# Nanobody variants against an HxlR family regulator

The target is an HxlR family transcriptional regulator from Bacillales.

Target sequence: MILLSECQVNNALEAIVGKWKHKILFPLLNNKTMRFNELKREIPGITQKMLTSQLRELEDHDLVTRKVYAQIPPKVEYSLSEHGKSLIPLLDMMNEWGAAHAAHIATKKVEQIKNTKKEGSS

Starting nanobody, numbered sequentially: EVQLVESGGGLVQPGGSLTLSCAASGSISSFLAVAWYRQAPGKKRELVAGILSSGETKYMDSVKGRFTISRDNAKNSVYLQMNSLRAEDTAVYYCAAWFIDSDIPDYWGQGTLVTVSS

In silico complex, binder last:
């Protein structure tokens, strides 16, 4: 028996899961095209090797388009594909849920500190 | 990691010819481009000729028709055939390669000296 909703979530996660993919996709949403070093500057801590492999994966999923120009020094531009733009509503929802979740966790930590102070009072 | 080793430099009279070689060592599956740069004393390093992974070639204006860049994938090497050499071609010639796009090559050779003198 296959749980259809679980299978579709897995398909989405395979395309965009990981520490780096959303950090690559957001700069591309805000700009028409970006070069490799422009992307790298927007993503603190990413290595050249990691950015290269992540961009390849995004291209393989048809979320990012890579355009190679015939020139020296070589020029390569990255942009969202038409299919990649369909992620915008999903990324917006994830951003909103993430903010609400962070606020919820912060409130829970404040309540835990108050309870610890009350128990620790002599 | 890739290393680039140039050879073929030397002393030649004006009008003469030289062939420079750039051998890649280490593991290399593909690269976006390979180019020859040169640097004369007191001058900035400048692009001389380049070859793209597609095989398309580019040349600076002053060497067009005199220099030919070529590539031998089986030998993992790039060549610069320099004909009709002039005194202003005197320089250290460097092989450079790109694995990713960047204004700066990923790899440089150590250079080979070409002296054109009467």
């Amino acid at each position: 028996m296959i749980l259809l909703s679980e299978c579709q979530v897995n398909n989405a996660l395979e395309a965009i899961v990981g520490k780096w993919k959303h950090k690559i996709l957001f700069p591309l949403l805000n700009n028409k095209t970006m070069r490799f070093n422009e992307l790298k500057r927007e993503i603190p801590g990413i290595t050249q090797k990691m950015l290269t492999s992540q961009l390849r994966e995004l291209e393989d999923h048809d979320l990012v388009t890579r355009k190679v120009y015939a020139q020296i020094p070589p020029k390569v531009e990255y942009s969202l594909s038409e299919h990649g733009k369909s992620l915008i509503p999903l990324l917006d929802m994830m951003n909103e849920w993430g903010a609400a979740h962070a606020a919820h966790i912060a409130t829970k930590k404040v309540e835990q500190i108050k309870n610890t102070k009350k128990e620790g009072s002599s | 990691e890739v290393q680039l080793v140039e050879s073929g430099g030397g002393l030649v009279q004006p009008g003469g010819s030289l062939t420079l070689s750039c051998a890649a060592s280490g593991s290399i599956s593909s690269f976006l481009a390979v180019a020859w740069y040169r640097q004369a004393p007191g001058k900035k390093r400048e692009l001389v000729a380049g070859i793209l992974s597609s095989g398309e070639t580019k040349y600076m204006d002053s060497v067009k028709g005199r220099f030919t860049i070529s590539r031998d994938n089986a030998k993992n090497s790039v060549y610069l055939q320099m004909n009709s050499l002039r005194a202003e071609d005197t320089a250290v010639y460097y092989c450079a390669a790109w694995f990713i796009d960047s204004d700066i090559p990923d790899y440089w050779g150590q250079g080979t000296l070409v002296t054109v003198s009467s």

All structures and binding outcomes here are computed predictions, not measurements.

## I to K at position 100

In the binder's CDR3, I100 rests against target F36 and Q48. What does lysine do here?

Result: Predicted affinity is higher, and this candidate becomes the running best. The binder repositions, with K100 making a backbone hydrogen bond to target R66 and binder D101 losing its salt bridge to target R35. The gain may reflect the whole rearrangement.

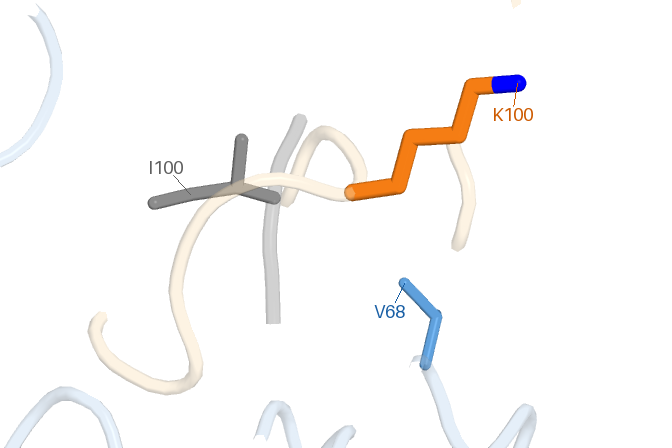
I to K at position 100 near target V68, overlaid in the new pose, with the old side chain gray, the new orange and target residues blue. Here and below, any dashes link polar atoms that lie close in one sampled model; the discussion ignores those that don't recur across predictions.

## W to I at position 98, D to M at position 103

Binder W98 contacts target P73 and P74, while binder D103 engages target R35, N37 and K75. What if both change?

Result: The candidate badly underperforms in silico, with no reliable placement. Losing ring packing, a salt bridge to R35, or both could explain it.

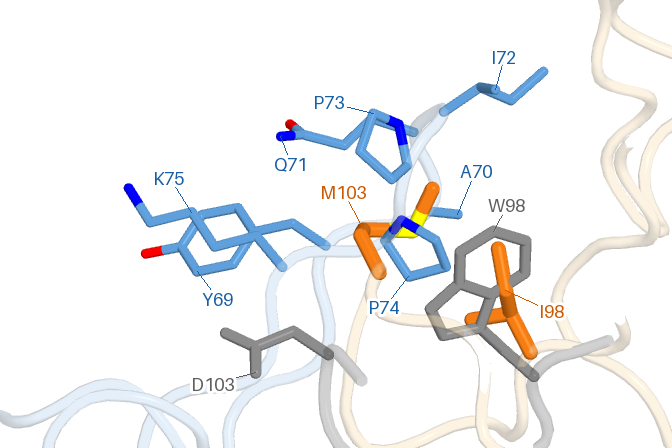
I98 and M103 overlaid on the earlier pose, beside target Y69 through K75.

## L to F at position 32, E to F at position 56

CDR1's L32 touches target V68, A70 and P74, and CDR2's E56 grazes target I72. How do two phenylalanines fare?

Result: They are predicted to boost binding and are carried forward. F32 keeps the same partners, while F56 packs against I72, plausibly a better hydrophobic match.

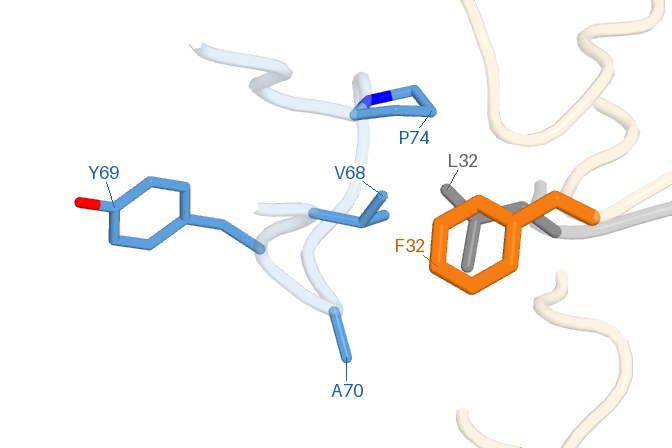
L to F at position 32, with target V68, A70 and P74.

## K to I at position 100

Binder K100 now only brushes target R66, V68 and V76. What happens if isoleucine returns?

Result: Predicted affinity is much lower. I100 meets target T52 instead of its original partners, and binder F32 loses target A70, suggesting that isoleucine's fit depends on other binder residues.

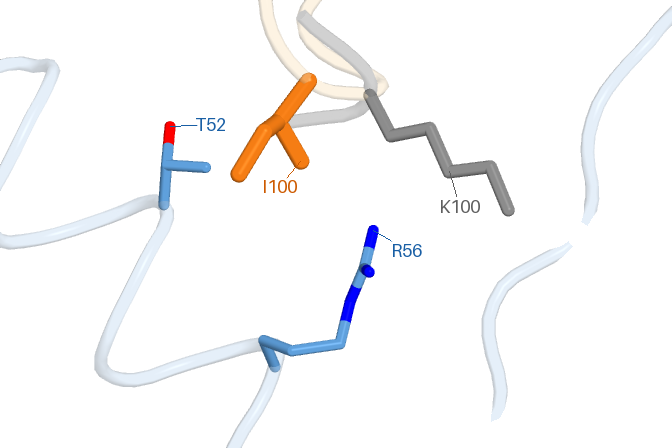
K to I at position 100, overlaid in the new pose near target T52 and R56.

## I to F at position 104

Binder I104 contacts target F36, N37 and Q48, with a backbone hydrogen bond to Q48. How does a ring compare?

Result: The mutation is predicted to be deleterious. F104 loses N37 and the hydrogen bond, perhaps because its bulk displaces the loop.

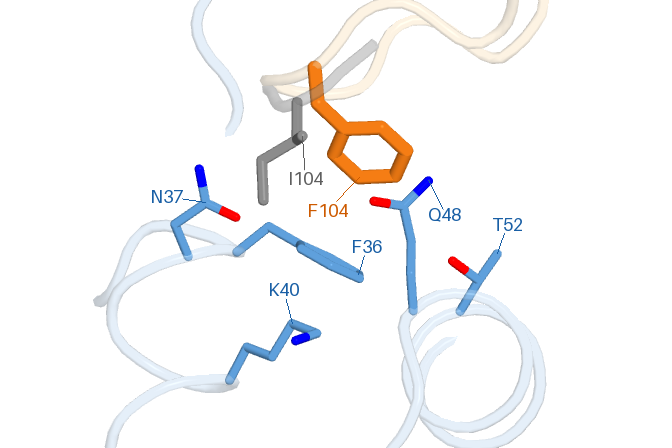
I to F at position 104, with target F36, N37 and Q48.

## K to I at position 100, I to P at position 104

Binder K100 skims target R66, V68 and V76, and binder I104 lies against target F36, N37 and Q48. What follows from replacing both?

Result: This candidate is predicted to bind more weakly. In a shifted pose, I100 takes over F36 and Q48, and P104 has no lasting contact. The loss is smaller than with I100 alone, so proline may help it settle.

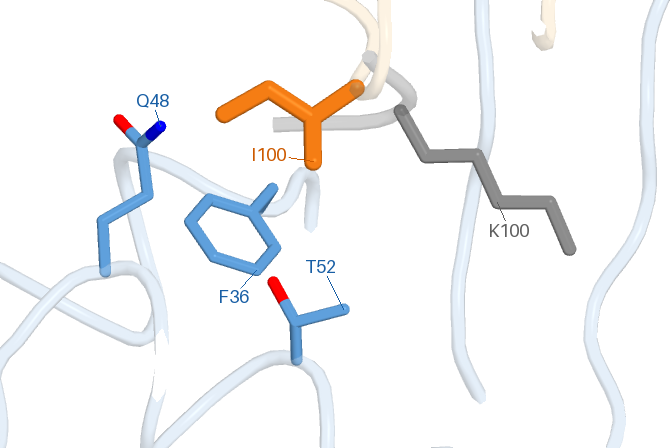
K to I at position 100, overlaid in the new pose near target F36, Q48 and T52.

## F to L at position 32, V to I at position 34, K to I at position 100

Binder F32 touches target V68, A70 and P74, while binder V34 and K100 make little or no contact. What do these mutations do?

Result: Together they are predicted to be neutral, so the running best stands. The binder shifts, L32 trades target A70 for V76, and I100 reaches target F36 and Q48. Gains and losses may cancel.

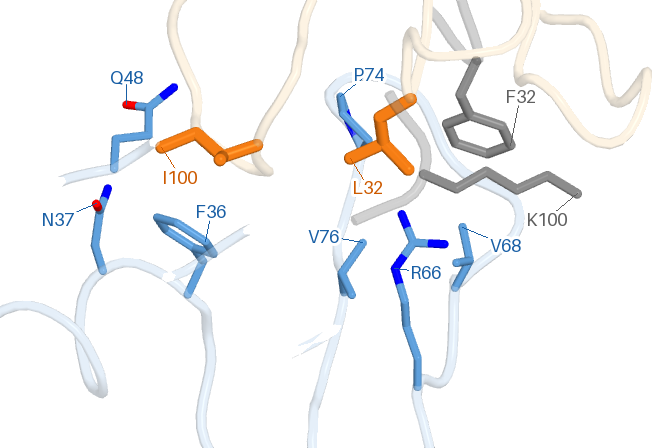
The mutations to L32 and I100, with target F36, Q48, V68 and V76.

## G to P at position 50

Binder G50 lightly touches target I72. What is the effect of proline?

Result: It is predicted to diminish binding sharply, and no convincing pose emerges. Proline's ring may distort the backbone or crowd I72.

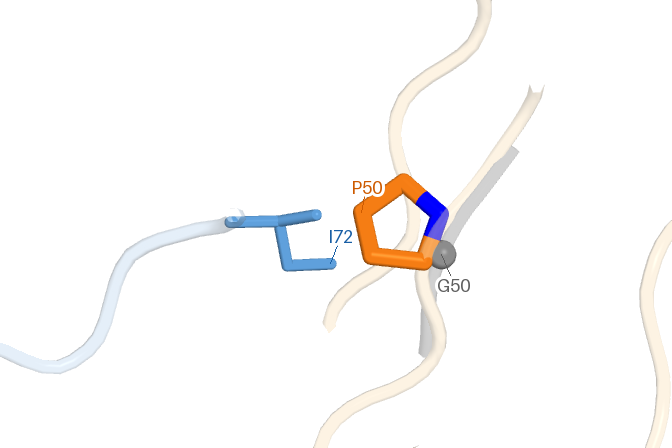
G to P at position 50, overlaid on the earlier pose beside target I72.

## F to L at position 32, K to I at position 100, I to P at position 104

Binder F32 meets target V68, A70 and P74, binder K100 makes only glancing contacts, and binder I104 covers target F36, N37 and Q48. How does this combination fare?

Result: It outperforms in silico and becomes the running best. The pose shifts, placing L32 on target V68, P74 and V76, and I100 on F36 and Q48. Only L32 separates it from the earlier I100 and P104 candidate, so the smaller side chain appears to suit this arrangement.

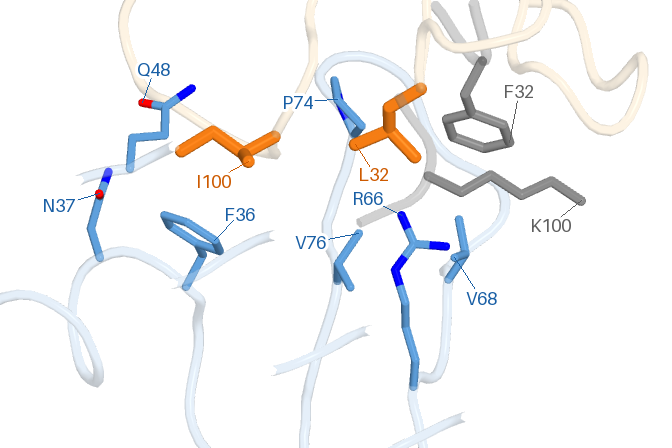
The mutations to L32 and I100, with target F36, Q48, P74 and V76.

## D to E at position 101

Binder D101 forms a salt bridge with target R35 and a hydrogen bond to the target V76 backbone. What does a longer acid do?

Result: Predicted affinity is lower. E101 keeps both interactions, but it and binder L52 lose target P74, suggesting that length matters alongside charge.

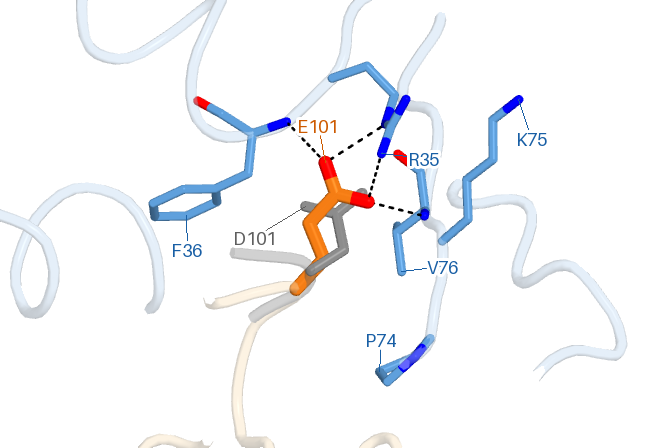
D to E at position 101, with target R35, P74 and V76.

## F to D at position 56, F to E at position 99, I to V at position 100

Binder F56 covers target A70, Q71 and I72, binder F99 meets target T52, and binder I100 touches target F36 and Q48. What if all three change?

Result: The candidate underperforms in silico. V100 keeps its partners, but both acids largely disengage, probably sacrificing the rings' hydrophobic packing.

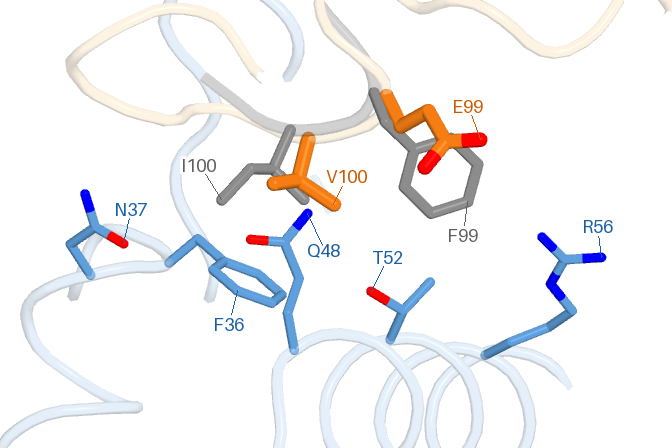
The mutations to E99 and V100, with target F36, Q48 and T52.

## F to E at position 56, F to L at position 99, I to V at position 100

The same binder residues span target A70 to I72, T52, F36 and Q48. How do these replacements compare?

Result: Much weaker binding is predicted. E56 only grazes A70, L99 leaves T52, and binder K58 loses its hydrogen bond to the I72 backbone. The contacts do not explain why this drop exceeds the previous one.

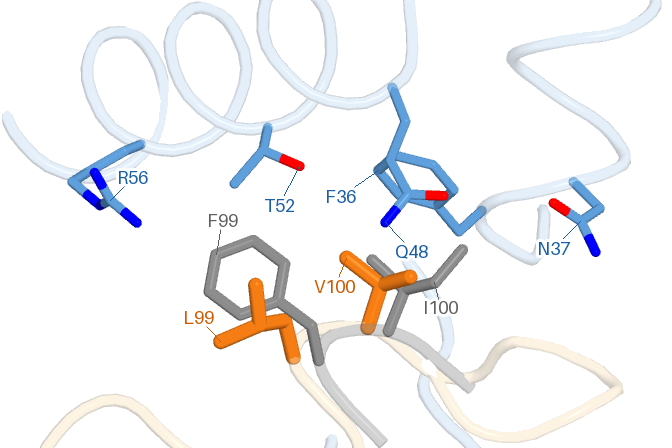
The mutations to L99 and V100, with target F36, Q48 and T52.

## A to R at position 33, F to R at position 56, F to S at position 99

Binder A33 sits against target P74, and the two phenylalanines cover target A70 to I72 and T52. What do polar replacements do?

Result: They are predicted to be strongly deleterious, leaving no dependable pose. Crowding at P74 and lost aromatic packing are both plausible causes.

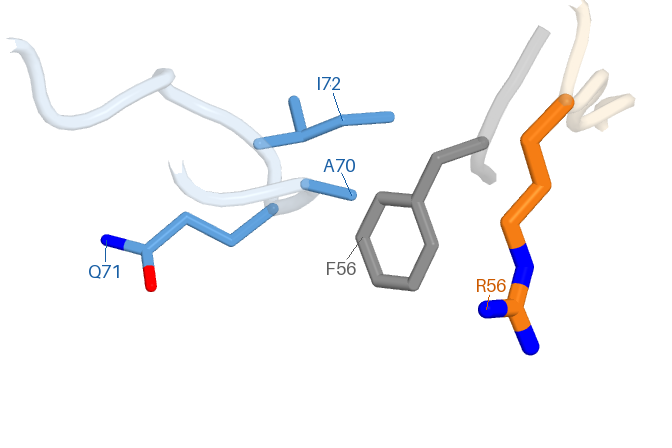
F to R at position 56, with target A70, Q71 and I72.

## F to L at position 31, F to D at position 56, I to V at position 100

Binder F31 has no stable partner, whereas F56 and I100 cover target A70 to I72, F36 and Q48. How does this candidate do?

Result: Its predicted affinity is lower. L31 remains unengaged and V100 holds its contacts, but D56 merely skims A70, making position 56 a likely but unproven cause.

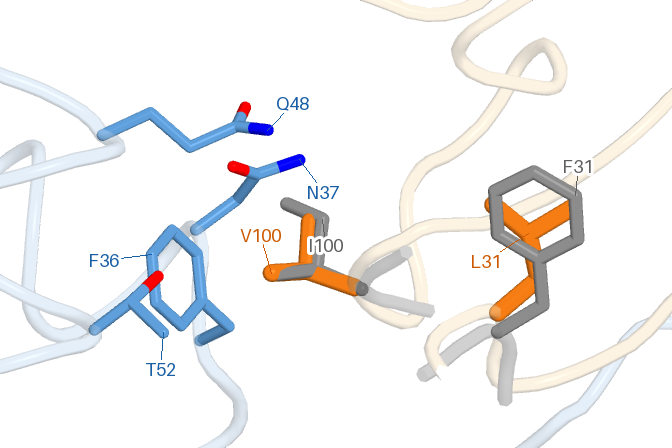
The mutations to L31 and V100, with target F36 and Q48.

## A to V at position 33, F to E at position 56, F to L at position 99

Binder A33 touches target P74, while binder F56 and F99 meet target A70 to I72 and T52. What comes of these mutations?

Result: They are predicted to diminish binding. V33 adds contact with I72, apparently too little to offset the packing lost at positions 56 and 99.

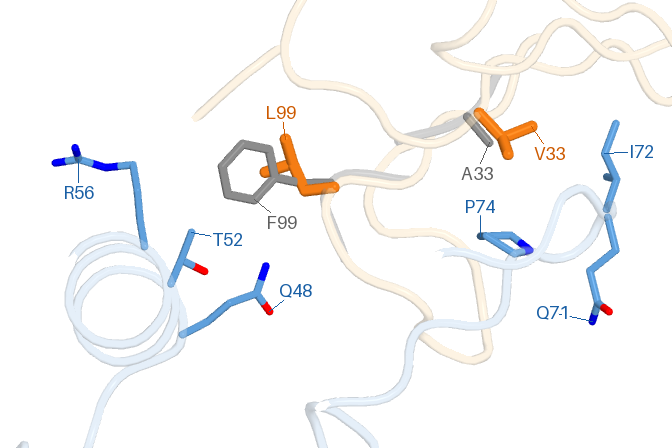
The mutations to V33 and L99, with target Q48, T52, I72 and P74.

## F to D at position 56, F to L at position 99, I to T at position 100

The binder's two rings contact target A70 to I72 and T52, and its I100 meets target F36 and Q48. What if all three shrink?

Result: The candidate underperforms greatly in silico. D56 and L99 hardly reach the target. T100 keeps both partners, though its hydroxyl may suit F36 poorly.

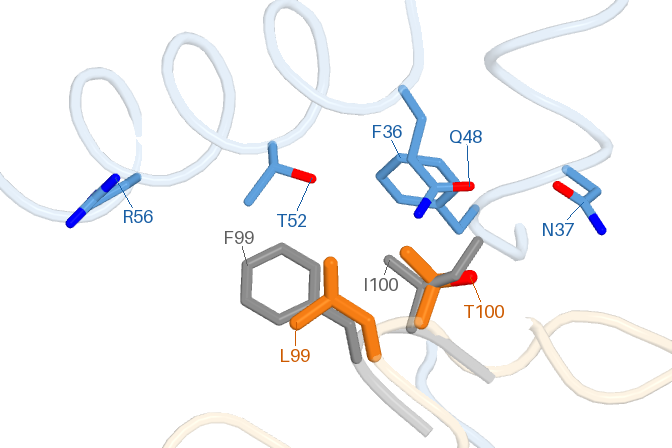
The mutations to L99 and T100, with target F36, Q48 and T52.

## W to I at position 98

Binder W98 lies against target P73 and P74. What does isoleucine do on its own?

Result: Predicted affinity falls steeply. I98 retains only P74, and binder K58 and D101 lose their hydrogen bonds to the target backbone. Tryptophan's broad ring probably holds the target loop in register.

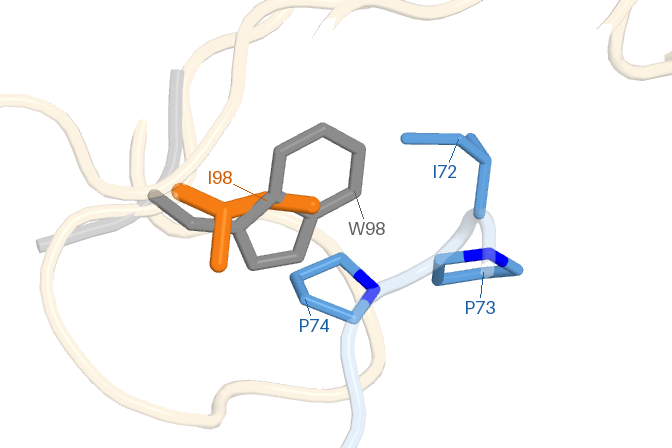
W to I at position 98, with target I72, P73 and P74.

## W to V at position 98, D to V at position 101

Binder W98 touches target P73 and P74, and binder D101 engages target R35 and P74 to V76. How do two valines fare?

Result: The pair is predicted to be highly deleterious, with no credible placement. Removing ring packing and charge pairing together is a likely reason.

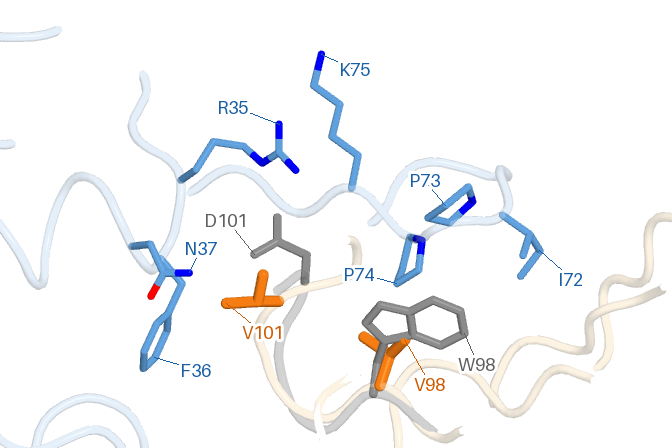
V98 and V101 overlaid on the earlier pose, near target R35, P73 and P74.

## L to F at position 52

Binder L52 nestles against target A70, I72 and P74. What does a larger hydrophobic residue do?

Result: The candidate is predicted to bind far more weakly. F52 keeps those partners and gains target V68, which binder L32 loses. Crowding is possible, but the contacts alone do not explain so large a drop.

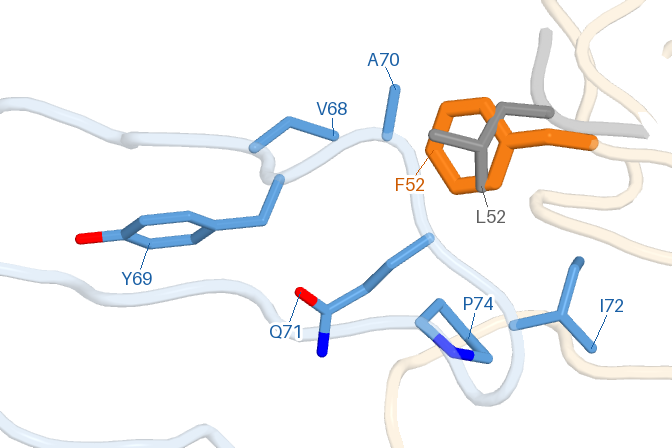
L to F at position 52, with target V68, A70, I72 and P74.

## What does this target want from a binder?

The best candidate overall differs from the start by E to F at position 56 and I to P at position 104. Its predicted affinity is far higher, and its interface is modelled with moderate confidence.

Final sequence: EVQLVESGGGLVQPGGSLTLSCAASGSISSFLAVAWYRQAPGKKRELVAGILSSGFTKYMDSVKGRFTISRDNAKNSVYLQMNSLRAEDTAVYYCAAWFIDSDPPDYWGQGTLVTVSS

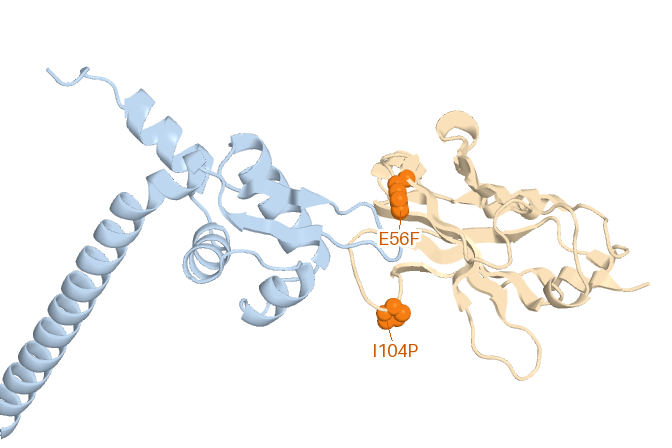
The final complex, with the target pale blue, the binder pale orange and the changed side chains, F56 and P104, as orange spheres.

The predictions favor a hydrophobic cradle around the target loop from A70 to P74. The binder supplies aromatic rings at positions 56 and 98, leucines at 32, 47 and 52, and small residues at 33 and 50, while its K58 hydrogen bonds to the loop's backbone.

In CDR3, they favor aspartate at 101 for target R35 and the V76 backbone, phenylalanine at 99 on target T52, and isoleucine at 100 on target F36 and Q48. That isoleucine does best alongside binder L32 and P104, although the proline makes no steady contact.

They disfavor shrinking binder W98, enlarging L52, lengthening D101 and putting proline at 50. Charged residues at 56 also look unfavorable, though they are only ever compared alongside other mutations.